# Shaping a nanobody against a CENP-V/GFA domain protein

This site on a CENP-V/GFA domain-containing protein from Pseudomonadota mixes methionines, leucines and aromatic rings with polar loops and charged side chains. A binder has to cover the greasy surface without stripping water from polar groups and leaving them unpartnered.

Target sequence: MATTFSGGCLCGRVRYTCTAEPMMAGHCHCEDCRRSSGTGHSSHLAVSADHVSMTGTTKAYVRPSASGNPVTRAFCPECGAPVFSTNPTLPGLLFLRASSLDDLEVFKPQMHVWTMRAPTWDAPSGVLPAYDKMPPGM

Starting nanobody: EVQLVESGGGLVQPGGSLRLSCAASGYTSSLFATGWYRQAPGKGREFVAAILMGGYTYYADSVKGRFTISRDNSKNTVYLQMNSLRAEDTAVYYCAAMESFFSGFQYWGQGTQVTVSS

In silico complex, binder last:
Amino acid sequence: MATTFSGGCLCGRVRYTCTAEPMMAGHCHCEDCRRSSGTGHSSHLAVSADHVSMTGTTKAYVRPSASGNPVTRAFCPECGAPVFSTNPTLPGLLFLRASSLDDLEVFKPQMHVWTMRAPTWDAPSGVLPAYDKMPPGM
Amino acid sequence: EVQLVESGGGLVQPGGSLRLSCAASGYTSSLFATGWYRQAPGKGREFVAAILMGGYTYYADSVKGRFTISRDNSKNTVYLQMNSLRAEDTAVYYCAAMESFFSGFQYWGQGTQVTVSS
């Protein structure tokens, strides 16, 4: 059976369903993620866009990554809630914001990244691997 | 300094097979994604296939069922097995890697030529 979960923005105008399990999940403490989340980090789960159905209209904010690739952050224009991110150099991937989930336990984080940027009031948990910048090799 | 070196390109007849290799060296961190891109004469660079940390793979529609991406962690090498090759697969194939989704592709190889003609 396909796994189905759902989520959306705060006001309900943007909604989605997904028929596949997340491919990965984690927390990012980089400055762009901090400023776009409204706290000290953001939490994401990667899914294939082919398994996501979405209703409602998002507005996008595009910002170049450190290496210059544009990263799109999509949010509900009515309530402002972030919903997902994309990177056009990896077409077909959506990074859903964990805060948009209806069932919060769908988000099973595997790591924290960019922890060198984490403020003291939003420290990474001690139960997950934490990386100053990016995860190391095996 | 991180380097990506492609190999395995060449001339092959339609319906044939090639395996491309992307050997990575000089880095001390894991990669979020390693992928293959190609550029045909007179066209822009297009996505072919990627393998993510954790092993998830995905493909452009034009190559699904014919190409397979895989990784050998013991050799820090990513492979692209290309079967049932067609003339439209003729291109320079580039390996690329990114350390995280939000950092973007930081590393690119110099490319390897694949030519499919009878």
């Amino acid at each position: 059976m396909a796994t189905t979960f759902s989520g959306g923005c705060l006001c309900g105008r943007v909604r989605y369903t997904c028929t596949a399990e997340p491919m990965m999940a984690g927390h990012c403490h980089c400055e762009d993620c901090r400023r776009s989340s409204g706290t000290g980090h953001s939490s994401h789960l990667a899914v294939s866009a082919d398994h996501v159905s979405m209703t409602g209209t998002t507005k996008a904010y595009v910002r170049p990554s450190a290496s210059g690739n544009p990263v799109t952050r999509a949010f509900c224009p009515e309530c402002g809630a972030p919903v997902f991110s994309t990177n056009p150099t990896l077409p077909g991937l959506l990074f859903l914001r964990a805060s948009s989930l209806d069932d919060l336990e769908v988000f099973k984080p595997q790591m924290h990244v960019w922890t060198m940027r984490a403020p003291t009031w939003d420290a990474p948990s001690g139960v997950l691997p934490a990386y100053d910048k990016m995860p190391p090799g095996m | 300094e991180v380097q990506l070196v492609e190999s395995g390109g060449g001339l092959v007849q339609p319906g044939g097979s090639l395996r491309l290799s992307c050997a990575a060296s000089g880095y001390t961190s894991s990669l979020f994604a390693t992928g293959w891109y190609r550029q045909a004469p007179g066209k822009g660079r297009e996505f072919v296939a990627a393998i993510l940390m954790g092993g998830y793979t995905y493909y452009a529609d034009s190559v699904k069922g014919r190409f397979t991406i895989s990784r050998d962690n013991s050799k820090n090498t990513v492979y692209l097995q290309m079967n049932s090759l067609r003339a439209e697969d003729t291109a320079v194939y580039y390996c690329a890697a990114m350390e995280s989704f939000f950092s973007g592709f930081q590393y690119w190889g110099q490319g390897t030529q694949v030519t499919v003609s009878s």

All structures and outcomes here come from computational prediction and scoring of the interface, not from measurement. Numbering is sequential along each chain and follows no antibody scheme. Mutations are always in the binder, and each variant is compared with the baseline, the best design so far. Because mutations arrive in groups, explanations for individual positions are inferences.

## Variant 1

Ser30Ile, Tyr56Trp, Glu99Gln and Phe102Ser are predicted to weaken binding, so the starting design remains the baseline. No reliable complex emerges. In CDR3, serine may leave bare the target surface that Phe102 covers, including Cys33, His44 and Val71.

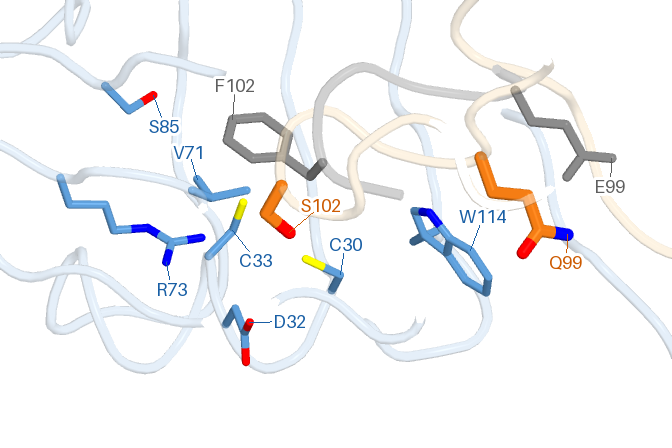
Phe102Ser and Glu99Gln near target Cys33, Val71, Arg73 and Trp114, with old side chains gray, new ones orange and target residues blue. These views use one predicted model apiece and draw its polar contacts as dashes; the discussion ignores those that don't recur across predictions.

## Variant 2

Ser29Leu, Phe32Tyr and Phe102Thr are predicted to be neutral and are not kept. The binder shifts, and residue 32 in CDR1 leaves target Met24, Leu90 and Phe95. Thr102 still touches target Cys33 and His44, while new packing, such as binder Leu31 against target Tyr131, may offset the losses.

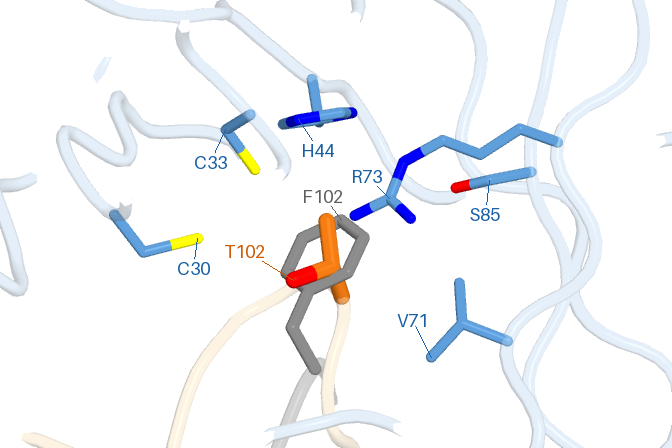
Phe102Thr beside target Cys33, His44, Val71 and Arg73.

## Variant 3

With Ser29Phe, Tyr56His and Phe102Glu, predicted affinity is higher, and this becomes the baseline. Glu102 retains much of the ring's packing while adding salt bridges to target Arg73 and Arg97 and a hydrogen bond to Ser85. That charge pairing plausibly helps, since binder Phe29 has no steady partner and His56 simply stays on target Met23. The pose also shifts, seating binder Phe101 among target Gly26, His44, Phe95, Met111 and Val113.

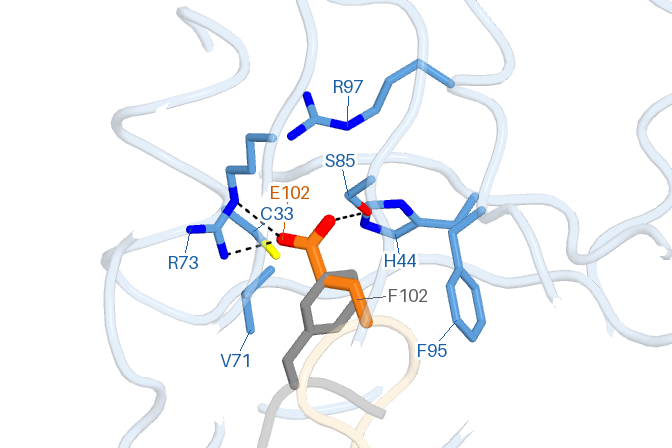
Phe102Glu among target His44, Arg73, Ser85 and Arg97.

## Variant 4

Gly54Thr, Ser103Gln and Gly104Leu leave predicted affinity about the same, and the baseline stands. Thr54 hydrogen-bonds to the backbone of target Met23, and Leu104 lies against target Asn87, Thr89 and Leu90. However, CDR3 backbone hydrogen bonds to target Asn69 and Asn87 disappear, perhaps cancelling the gain.

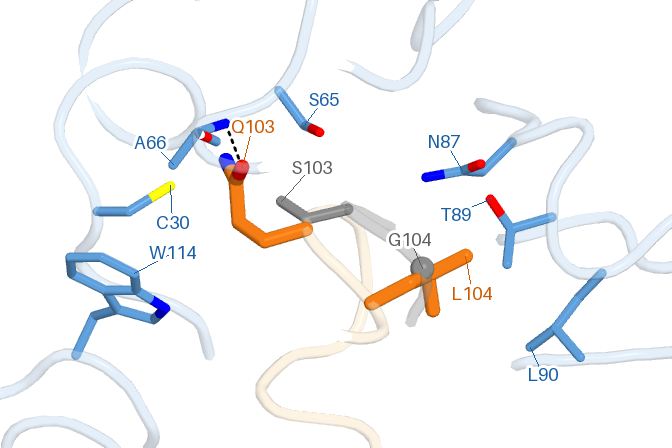
Ser103Gln and Gly104Leu with target Ser65, Ala66, Asn87, Thr89 and Leu90.

## Variant 5

Leu52Ser, Thr57Val, Ser100Lys and Phe101His make a far poorer predicted binder and are discarded. The binder cannot be placed with confidence. In the baseline, Leu52 of CDR2 covers target Met23 and Met24, and Phe101 fills a largely nonpolar pocket, so polar replacements probably suit these spots badly.

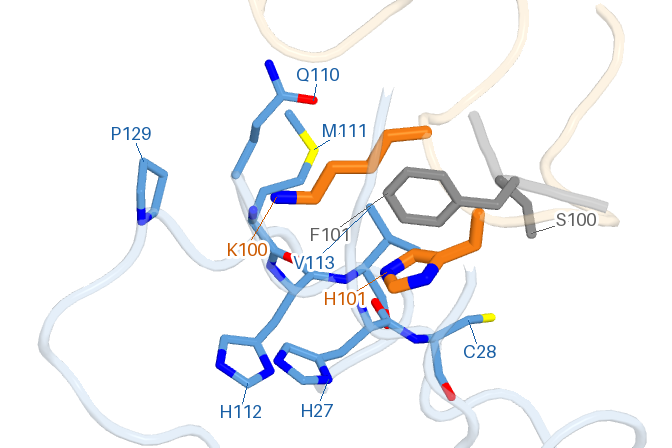
Phe101His and Ser100Lys, overlaid on the baseline pose, near target His27, Cys28, Met111 and Val113.

## Variant 6

Leu52Lys, Thr57Asp and Ser100Asn are predicted to be strongly deleterious and are dropped. Again the binding geometry is uncertain. Thr57 and Ser100 only graze the target in the baseline, which casts suspicion on placing a charge at 52, against the target's methionines.

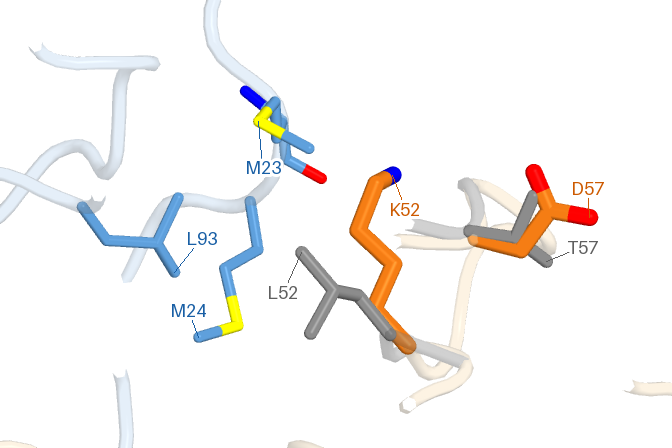
Leu52Lys and Thr57Asp, overlaid on the baseline pose, by target Met23, Met24 and Leu93.

## Variant 7

The variant carrying His56Leu, Ser100Trp, Phe105Tyr and Tyr107Leu is far inferior by the score and is set aside. Tryptophan may be too bulky where Ser100 skims target Cys28, Val113 and Trp114, but without a dependable structure the cause stays open.

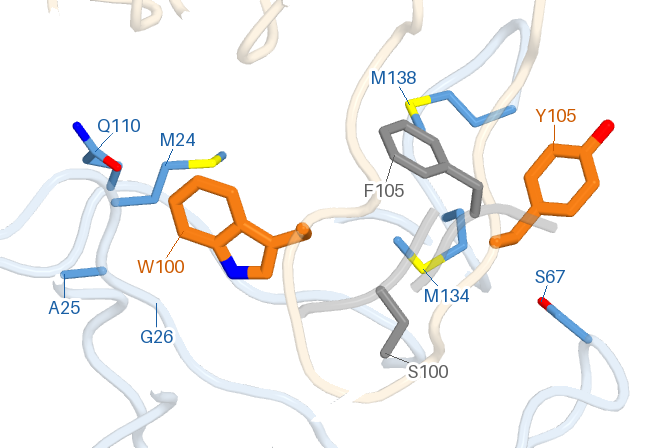
Phe105Tyr and Ser100Trp with target Met24, Ser67, Gln110 and Met134.

## Variant 8

Phe32Leu, Leu52Phe, Ser100Arg and Gly104Arg lower predicted affinity, so the baseline holds. The new residues all find partners: Arg100, for example, reaches target Cys30 and Trp114. Yet the binder moves, and its Met53 and Met98 come away from target Met24, a loss that may outweigh the additions.

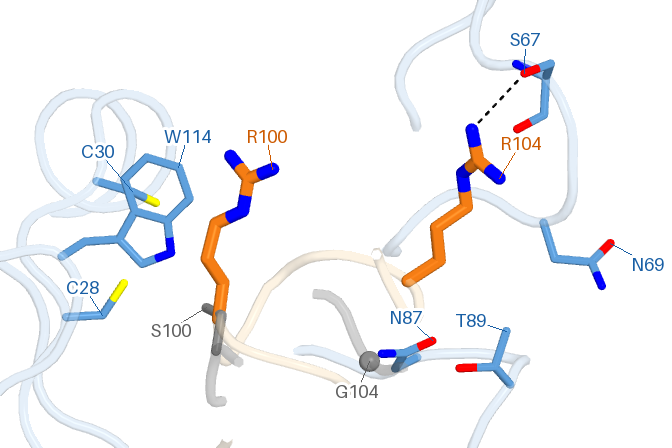
Gly104Arg and Ser100Arg near target Cys30, Ser67, Asn87 and Trp114.

## Variant 9

Met53Phe, Phe101Pro and Glu102Asp are together predicted to weaken binding and are not retained. Phe53 adds contact with target Tyr131, but Pro101 no longer reaches target Gly26, Met111 or Val113. The shorter Asp102 keeps the salt bridge to target Arg73 and loses that to Arg97. These CDR3 losses are the likelier cause.

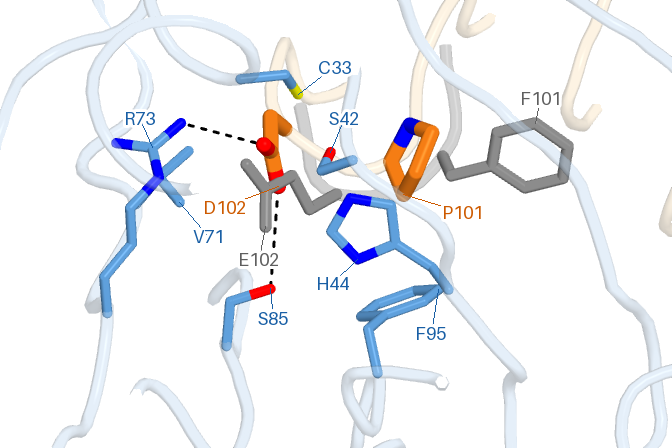
Glu102Asp and Phe101Pro beside target His44, Arg73, Ser85 and Phe95.

## Variant 10

Met53Phe, Gly104Ala and Phe105Ser give a better predicted binder, which becomes the baseline. Phe53 preserves methionine's contacts with target Met24, Gln110 and Met111 and extends to Tyr131, this time with binder Phe101 intact. Ala104 makes only glancing contact and Ser105 gives up packing on target Thr89 and Leu90, so the broad ring at 53 is the most plausible contributor.

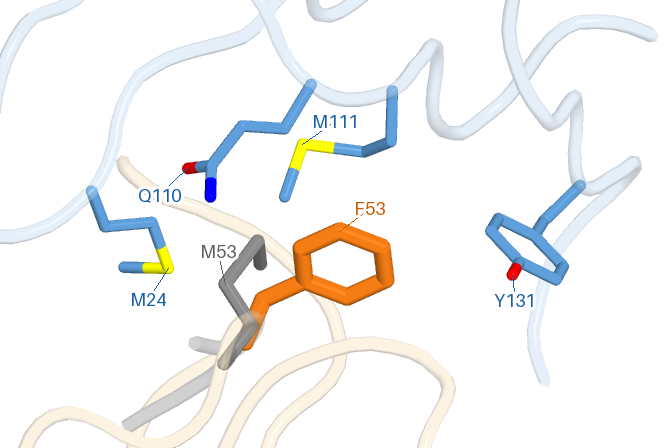
Met53Phe among target Met24, Gln110, Met111 and Tyr131.

## Variant 11

After Tyr27Phe, Leu31Gln and Phe53Arg, predicted affinity is much lower, and the baseline is unchanged. No trustworthy arrangement is found. Binder Leu31 and Phe53 both rest on target Tyr131 beforehand, and polar or charged replacements probably match this hydrophobic patch poorly.

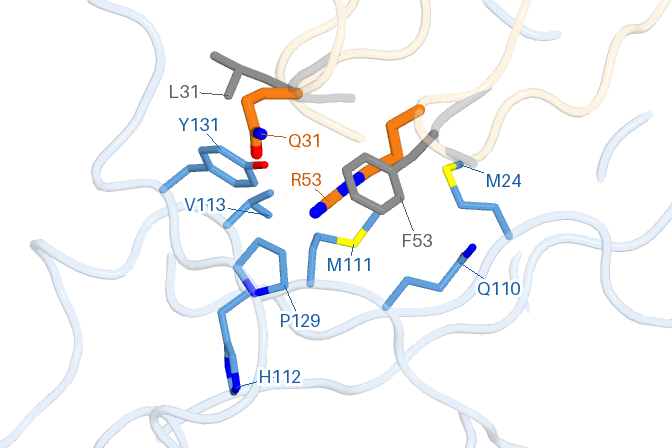
Phe53Arg and Leu31Gln, overlaid on the baseline pose, near target Met24, Met111 and Tyr131.

## Variant 12

Leu31Val, Glu102Tyr and Tyr107Met score about level with the baseline and are not adopted. Val31 loses target Tyr131, and residue 107 trades target Pro136 for Met134. Tyr102 forfeits the salt bridges but keeps the packing and the hydrogen bond to target Ser85, suggesting that a negative charge is dispensable here.

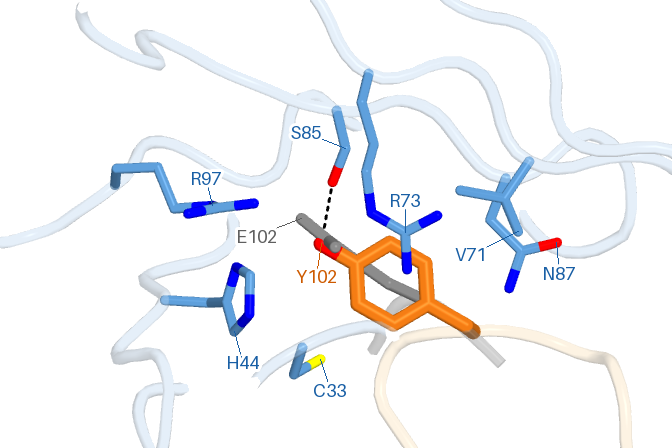
Glu102Tyr with target His44, Arg73, Ser85 and Arg97.

## Variant 13

Phe32Leu, Met98Asn, Glu102Gly and Ser103Arg are predicted to be beneficial, and all pass into the baseline. Leu32 extends from target Met24 to Met111 and Val113. Asn98 offers an amide to a polar target loop, hydrogen-bonding to Asn87 and Thr89. Gly102 makes only a backbone hydrogen bond to target Arg73, while Arg103 forms a salt bridge with target Asp32 despite the like charge of nearby Arg63. These gains apparently outweigh losing the glutamate.

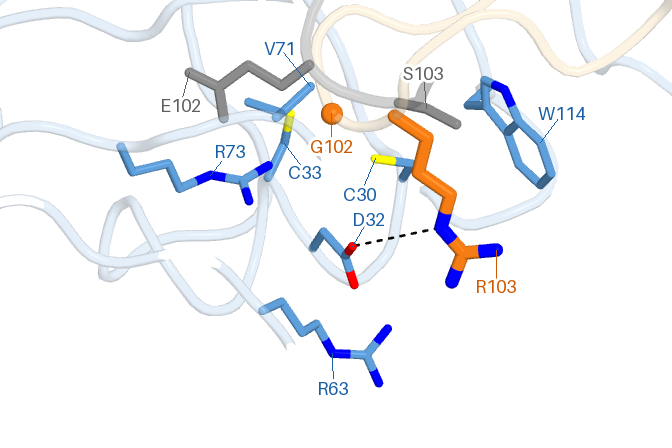
Glu102Gly and Ser103Arg near target Asp32, Arg63 and Arg73.

## Variant 14

Tyr27Leu, Phe53Met, Gly102His and Ala104Ser yield a poorer predicted binder that is not kept. His102 gains target Cys30, Asp32 and Trp114, but Leu27 loses target Pro135 and Met53 holds only target Met111. Thinner hydrophobic coverage may be responsible, along with the broken bond from binder Asn98 to target Asn87.

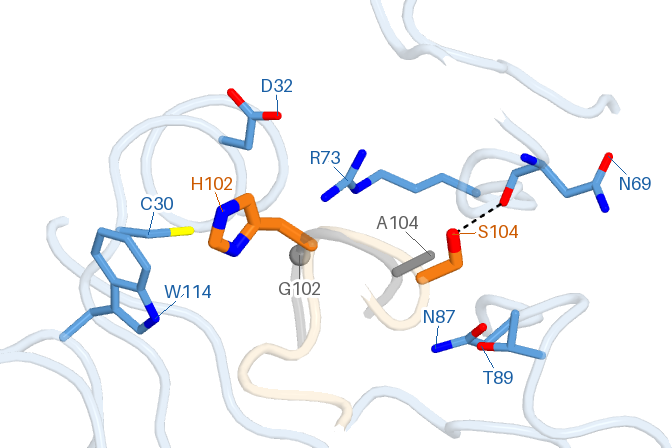
Gly102His and Ala104Ser beside target Cys30, Asp32, Asn69, Thr89 and Trp114.

## Variant 15

Tyr27Lys, Phe53Tyr and Tyr58Asp are predicted to weaken binding greatly, leaving the baseline in place. Asp58 loses the ring's packing on target Met23 and Leu93 and its hydrogen bond to the Pro91 backbone. Tyr53 slips off target Tyr131, and Lys27 merely brushes target Pro135. Lost aromatic packing is the likely common thread.

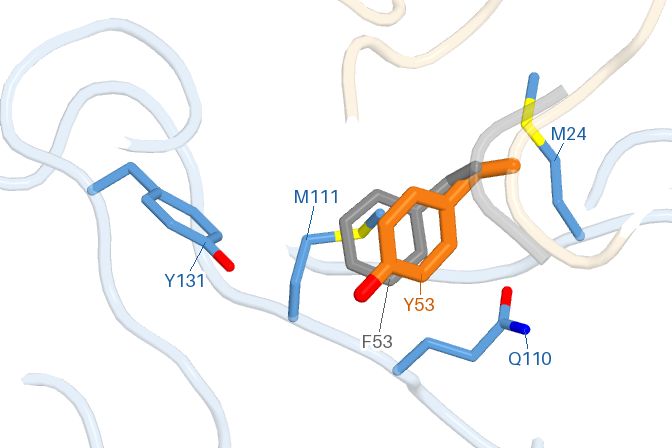
Phe53Tyr with target Met24, Gln110, Met111 and Tyr131.

## Variant 16

Phe29Ser, Phe53Met, Ala104Gly and Ser105Phe, all returns to starting residues, are markedly inferior by the score and are rejected. Met53 loses target Met24 and Gln110, and Phe105 finds no stable partner. Binder Asn98 also loses its hydrogen bonds, suggesting that they depend on the surrounding loop.

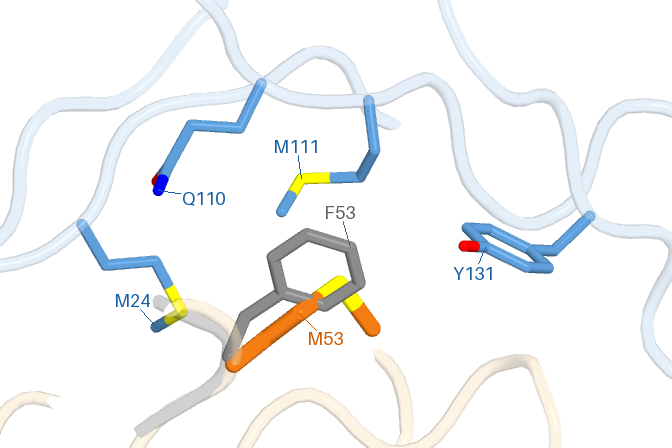
Phe53Met beside target Met24, Gln110, Met111 and Tyr131.

## Variant 17

With Leu52Phe, His56Tyr and Gly102Met, predicted affinity falls sharply, and the baseline stays. Met102 regains target Cys33, His44 and Ser85, while Phe52 exchanges target Met23 for Leu90. Meanwhile binder Leu32 leaves target Met111 and Val113, and binder Ala33 leaves Leu90. Added bulk may displace CDR1, though the contacts do not clearly explain so large a drop.

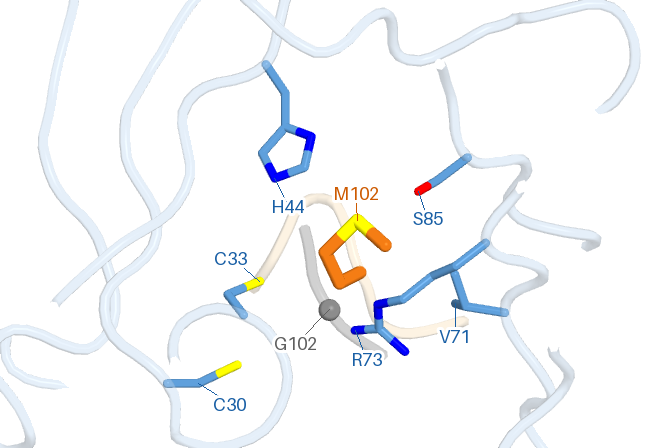
Gly102Met among target Cys33, His44, Arg73 and Ser85.

## What this target wants from a binder

The best design is variant 13, which accumulates the changes of variants 3, 10 and 13. It is a far better predicted binder than the start, with a confidently modelled interface.

Final sequence: EVQLVESGGGLVQPGGSLRLSCAASGYTFSLLATGWYRQAPGKGREFVAAILFGGHTYYADSVKGRFTISRDNSKNTVYLQMNSLRAEDTAVYYCAANESFGRASQYWGQGTQVTVSS

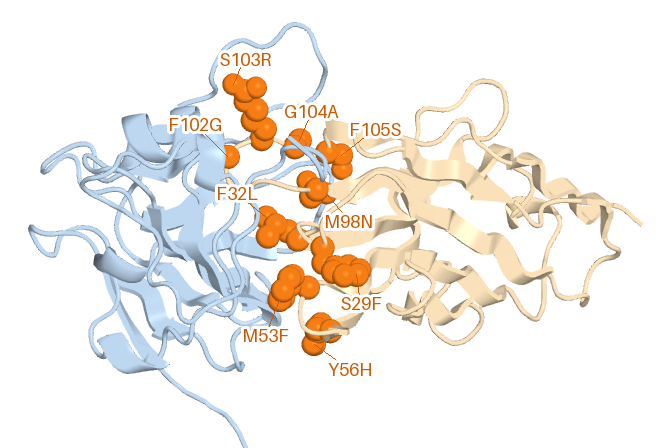
The final complex, with the target pale blue, the binder pale orange and side chains that differ from the start as orange spheres.

The predictions favor a hydrophobic center. Binder Phe101 fills the pocket lined by target His44, Phe95, Met111 and Val113. Binder Leu32, Leu52 and Phe53 surround target Met24, with Phe53 reaching Tyr131, and binder Tyr58 covers target Met23 and Leu93.

Around that center, they favor matched polar groups: an amide at binder 98 for target Asn87 and Thr89, and a positive side chain at 103 for target Asp32, accompanied by small residues at 104 and 105. Binder position 102 depends on context, with glutamate, tyrosine and glycine each accommodated in a suitable background.

They disfavor polar, charged or bulkier replacements for binder Leu52, loss of phenylalanine at 53 or 101, and an acid at 58, although each was tested only alongside other mutations. Extra contacts at the rim seem to bring little predicted benefit when central packing is lost.